Engineer: The target is a DUF6879 domain-containing protein from Nocardia.

Target sequence: MEHLTFDNLADAFRTHRRAFHLEVRDDYSGVPGESDRVRRFLAGESQDPAASATWHALMREAVGAGCAVQRVRVITEPHGDYARFSVGTTAANLEAGEDIRWLPRQGAPSDLPEDDWWLFDDALAAFTVFNPDGSVQPGWAATSDPAITAHLALTRDMLWSKAIPHTEYAK

Starting nanobody: QVQLQESGGGLVQAGGSLRLSCVASGRGSRLPSIVWFRQAPGKERKFVAAILGDLTSYAESVKGRFTISRDNAKNTVHLQMNSLKPEDTAVYYCHSFDIKRFKQYWGKGTQVTVSS

Analyst: The structures and binding outcomes here are all in silico predictions, with nothing measured.

Engineer: Numbering sequentially along each chain, what does S33A in the nanobody's CDR1 do?

Analyst: The modelled interaction gets weaker. S33 hydrogen bonds to H151, in a target helix, whereas alanine has no hydroxyl and only grazes that histidine. The lost bond is the likely cost, and the starting design remains the template.

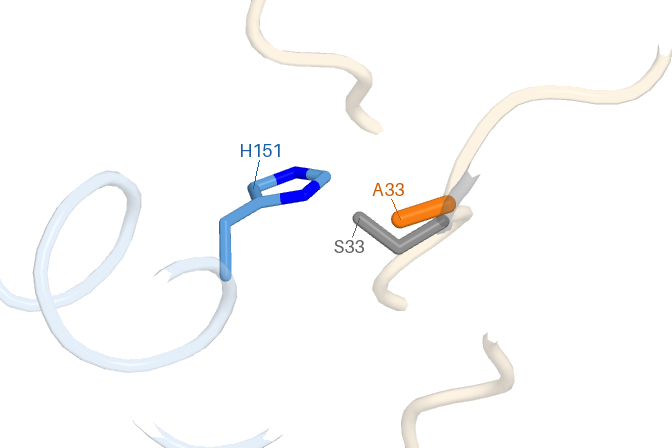
S33A beside target H151, with the old side chain in gray, the new one in orange and target residues in blue. Here and below, any dashes link polar atoms that lie close in one sampled model; the text follows the consensus of the predictions, so the two can differ.

Engineer: What about S33F/L52R/F97V?

Analyst: This mutant is predicted to bind far more weakly. In the template, S33 bonds to target H151, L52 in CDR2 lies against L154, T155 and M158, and F97 in CDR3 covers I148 and H151. The mutant has no reliable placement, so its contacts can't be read, and no single mutation can take the blame.

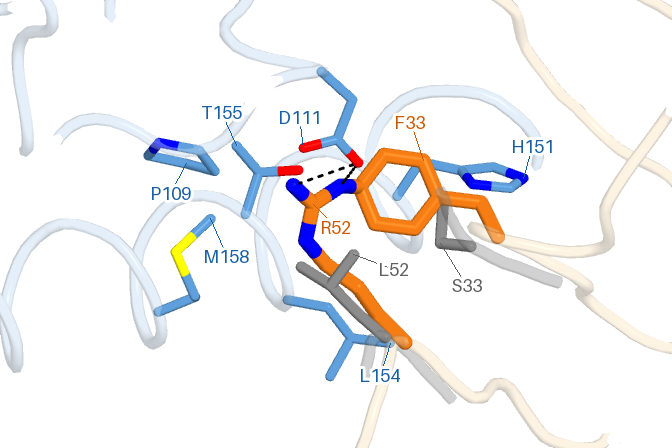
L52R and S33F with target P109, D111, H151, L154, T155 and M158.

Engineer: And L52F by itself?

Analyst: The modelled interaction is essentially unchanged. Phenylalanine meets the same target residues as leucine: L154, T155 and M158. This largely nonpolar patch seems to accept a ring without rewarding it, so the template keeps leucine.

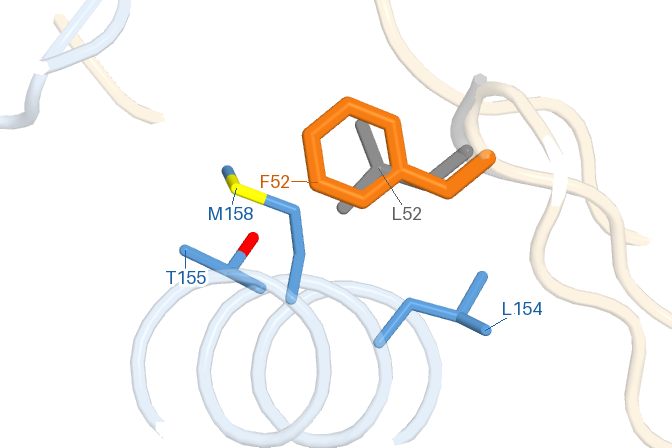
L52F against target L154, T155 and M158.

Engineer: Suppose that position turns polar, with L52Q.

Analyst: Predicted binding stays about level. Glutamine still rests on target L154, gives up M158, and hydrogen bonds to the side chain and backbone of T155. The nanobody's F102 also picks up target I148. The new contacts may simply offset the lost nonpolar packing, and L52 stays.

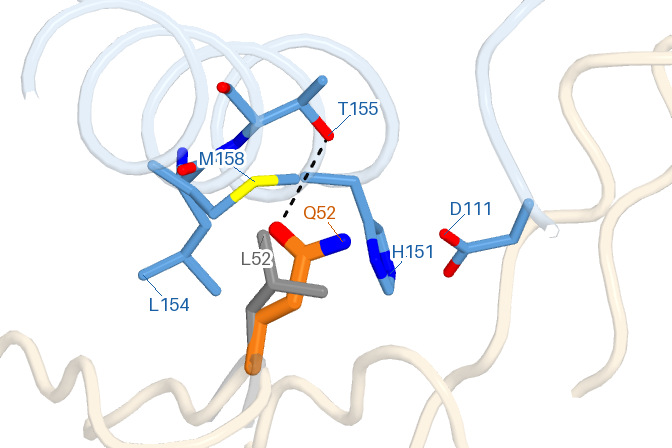
L52Q with target D111, H151, L154, T155 and M158.

Engineer: How does H95L in CDR3 fare?

Analyst: It makes the modelled interaction much weaker. H95 sits against target A147 and hydrogen bonds to H151. Leucine can supply nonpolar bulk but no such bond, which may be the problem. That is only an inference, since this mutant can't be positioned on the target with any certainty.

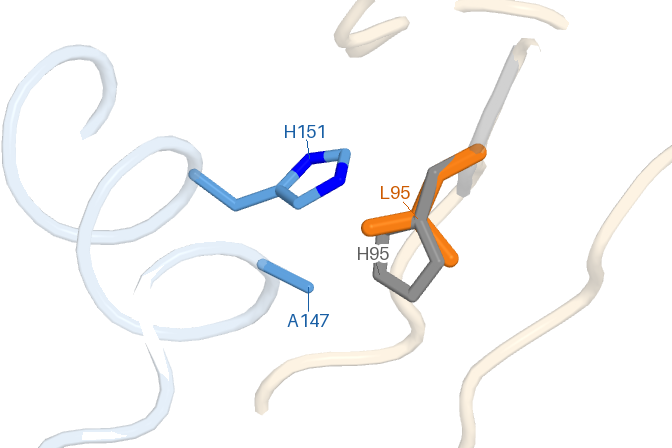
H95L laid onto the earlier design's pose, with target A147 and H151.

Engineer: What happens with I34Y in CDR1?

Analyst: The modelled interaction gets stronger, and this becomes the template. Isoleucine and tyrosine both just brush target H151, so direct contact doesn't explain it. The neighbouring S33 now packs against H151 too, which suggests that tyrosine may act by adjusting how the loop sits.

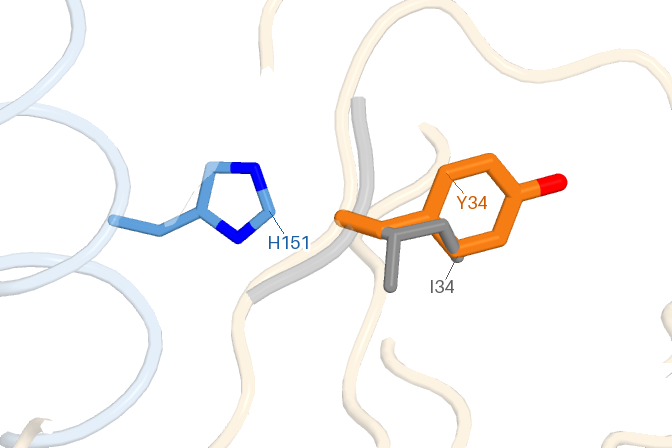
I34Y near target H151, with the old binder laid onto the new pose.

Engineer: On that template, what does S57K in CDR2 do?

Analyst: Predicted binding strengthens, so K57 joins Y34 in the template. Serine touches target M158, while lysine lies along L154 and forms salt bridges with D122 and D157. Those acids plausibly outweigh the like charge of nearby R156. The pose also shifts: the nanobody's I99 gains target L152, F97 and I99 leave F127, and S33 loses its extra packing on H151. The benefit may therefore extend beyond the salt bridges.

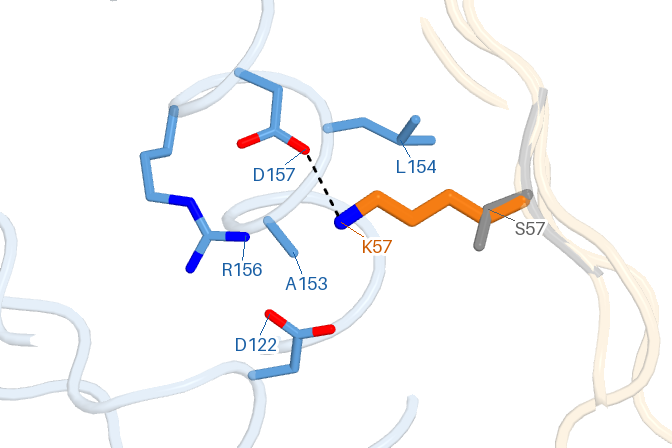
S57K with target D122, A153, L154, R156 and D157, the old binder laid onto the new pose.

Engineer: And a positive charge in CDR1, with S33R?

Analyst: The modelled interaction weakens sharply. Arginine replaces the hydrogen bond to target H151 with packing on H151 and P113 and a salt bridge to D115. The nanobody shifts, with P32 reaching P113, L52 reaching T155 and L55 reaching P109. Meanwhile, V35, F37 and L52 lose their respective helix partners A150, P146 and L154. The long side chain apparently unseats the nanobody, at a cost the salt bridge doesn't cover.

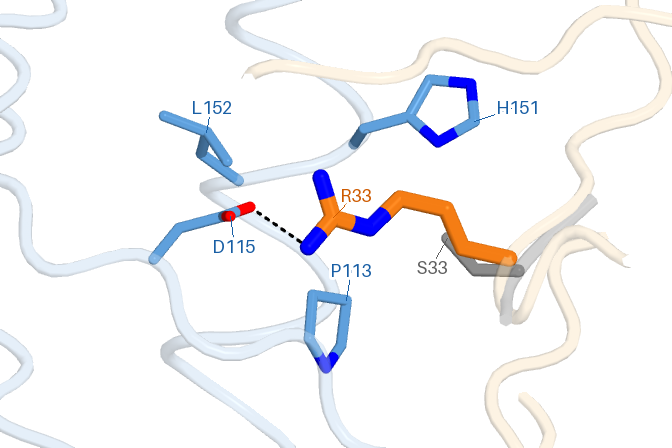
S33R with target P113, D115, H151 and L152, the old binder laid onto the new pose.

Engineer: What does K100F in CDR3 give?

Analyst: A weaker modelled interaction, so lysine stays. K100 lies against D111 in a target loop, while phenylalanine contacts E114 instead. Both are acidic, so a flexible, positive side chain probably suits this region better than an uncharged ring, even without a salt bridge.

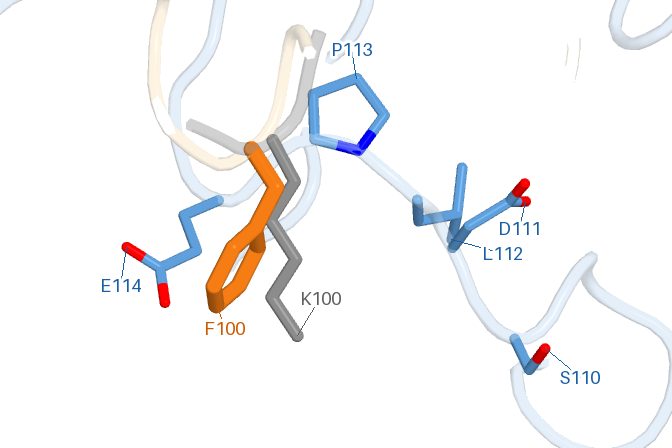
K100F beside target S110, D111, L112, P113 and E114.

Engineer: How about S33H/K100H/Q104M?

Analyst: Predicted binding is far weaker. The nanobody takes a different pose, where H33 meets target P113 and hydrogen bonds to D115, in place of serine's bond to H151. H100 leaves D111 and only skims F130. In CDR3, M104 keeps glutamine's contact with I148 and adds M1, T143 and D145. Losing the bond to H151 fits the earlier mutants, but the effects of these mutations can't be separated.

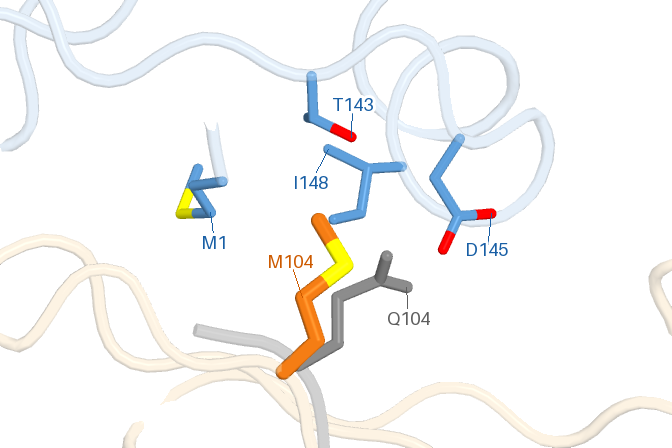
Q104M with target M1, T143, D145 and I148, the old binder laid onto the new pose.

Engineer: What does a larger ring do, with F97W?

Analyst: The modelled interaction weakens, and the template keeps phenylalanine. Tryptophan retains target I148 and H151 and adds F127 and L152, while the nanobody's Q104 loses I148. The contacts don't clearly explain the result. The larger ring may fit less comfortably despite touching more of the target.

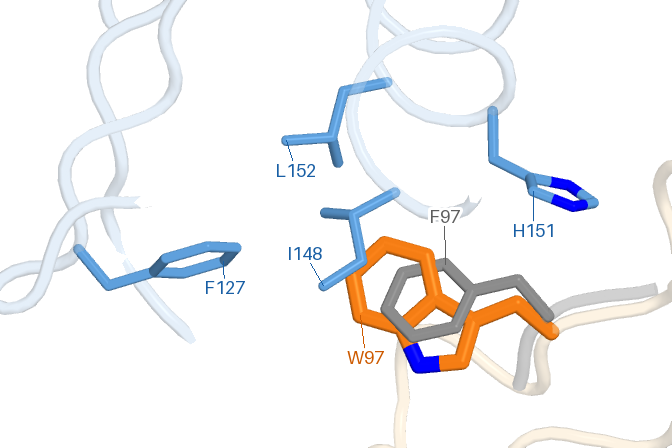
F97W among target F127, I148, H151 and L152.

Engineer: What about G28I/R30N/L31D in CDR1?

Analyst: Together they make the modelled interaction stronger, and all three enter the template. None of the original residues has a lasting target contact, and neither does I28. But N30 hydrogen bonds to target S110, and both N30 and D31 make backbone hydrogen bonds to D111. Elsewhere, K57 gains target A153 and Q104 loses I148. Fastening CDR1 to the target loop is a plausible explanation, though no mutation can be credited individually.

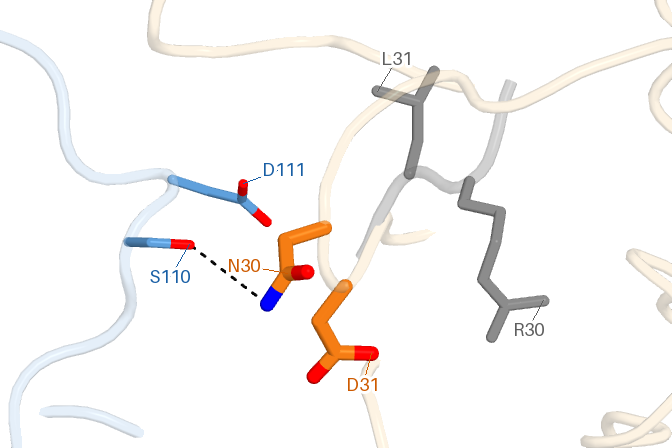
R30N and L31D with target S110 and D111, the old binder laid onto the new pose.

Engineer: What if position 57 now reverts, with K57S?

Analyst: Predicted binding hardly moves. Lysine lies against target A153 and L154 and forms a salt bridge with D157, whereas serine scarcely reaches L154. Reverting also removes the like charge near R156, which may compensate, or the new CDR1 contacts may make lysine less necessary. K57 stays, but its earlier benefit appears to depend on the surrounding design.

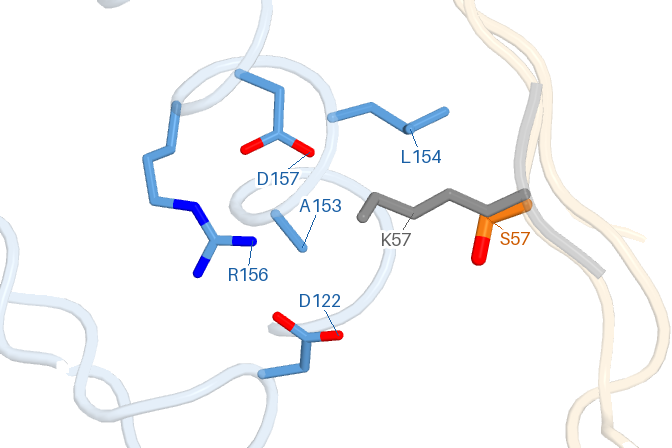
K57S with target D122, A153, L154, R156 and D157.

Engineer: And Y34G?

Analyst: The modelled interaction becomes much weaker. Either residue makes only glancing contact with target H151, but other contacts rearrange. The nanobody's V35 loses A150, and K57 leaves A153 and swaps its salt bridge from D157 to D122. S33 gains packing on H151, and L52 on T155. That S33 packing also appears with I34Y, so it can't explain both outcomes. More likely, a bulky residue at 34 supports the binding face and flexible glycine doesn't.

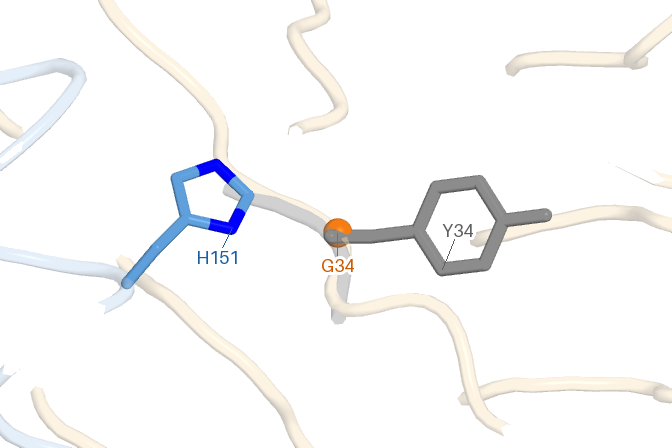
Y34G near target H151.

Engineer: What comes of L52S?

Analyst: Predicted binding weakens, so leucine stays. Leucine spans target L154 and M158, while serine reaches only L154. K57 also loses target A153, although Q104 regains I148. Since phenylalanine and glutamine are tolerated on the earlier template, serine's short reach is a likelier problem than its polarity.

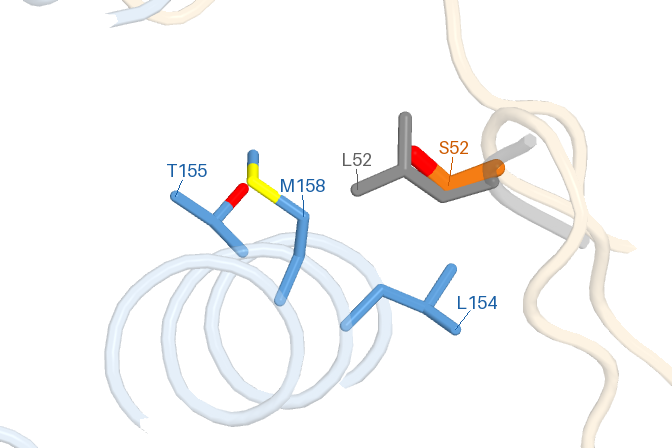
L52S with target L154, T155 and M158.

Engineer: Which design comes out best overall?

Analyst: The template carrying G28I/R30N/L31D/I34Y/S57K. Its modelled interaction is far stronger than the starting design's, and its interface is predicted with confidence.

Final nanobody: QVQLQESGGGLVQAGGSLRLSCVASGRISNDPSYVWFRQAPGKERKFVAAILGDLTKYAESVKGRFTISRDNAKNTVHLQMNSLKPEDTAVYYCHSFDIKRFKQYWGKGTQVTVSS

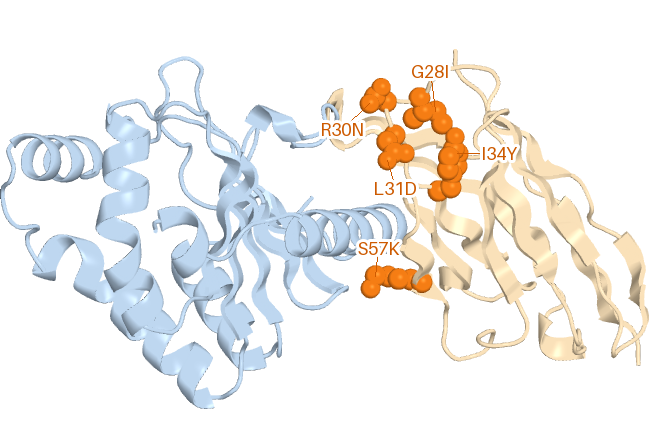
The whole final complex, with the target in pale blue, the binder in pale orange and side chains that differ from the start as orange spheres.

Engineer: So what does this target want from a binder?

Analyst: The predictions favor close coverage of the target helix from P146 to M158, with hydrogen bonds to H151 from the nanobody's S33 and H95. Nonpolar side chains surround those bonds. V35 and the framework's F37, F47 and W106 cover the early part of the helix, A50, L52 and L55 cover the later part, and F97, I99 and F102 add CDR3 packing. Of these, only 52 and 97 are varied. Position 52 favors enough length, as in leucine, phenylalanine or glutamine, and 97 prefers phenylalanine to tryptophan.

At the target's S110 and D111, the predictions favor polar partners, supplied by the nanobody's S29, N30, D31 and K100. They also favor a bulky residue at 34, particularly tyrosine, despite its minimal target contact. Lysine at 57 can pair with target D157, but seems optional in the final design.

They disfavor alanine or arginine at 33, leucine at 95, glycine at 34, serine at 52 and phenylalanine at 100. Above all, they argue against gaining new contacts at the expense of the bonds to H151 and the packing along its helix.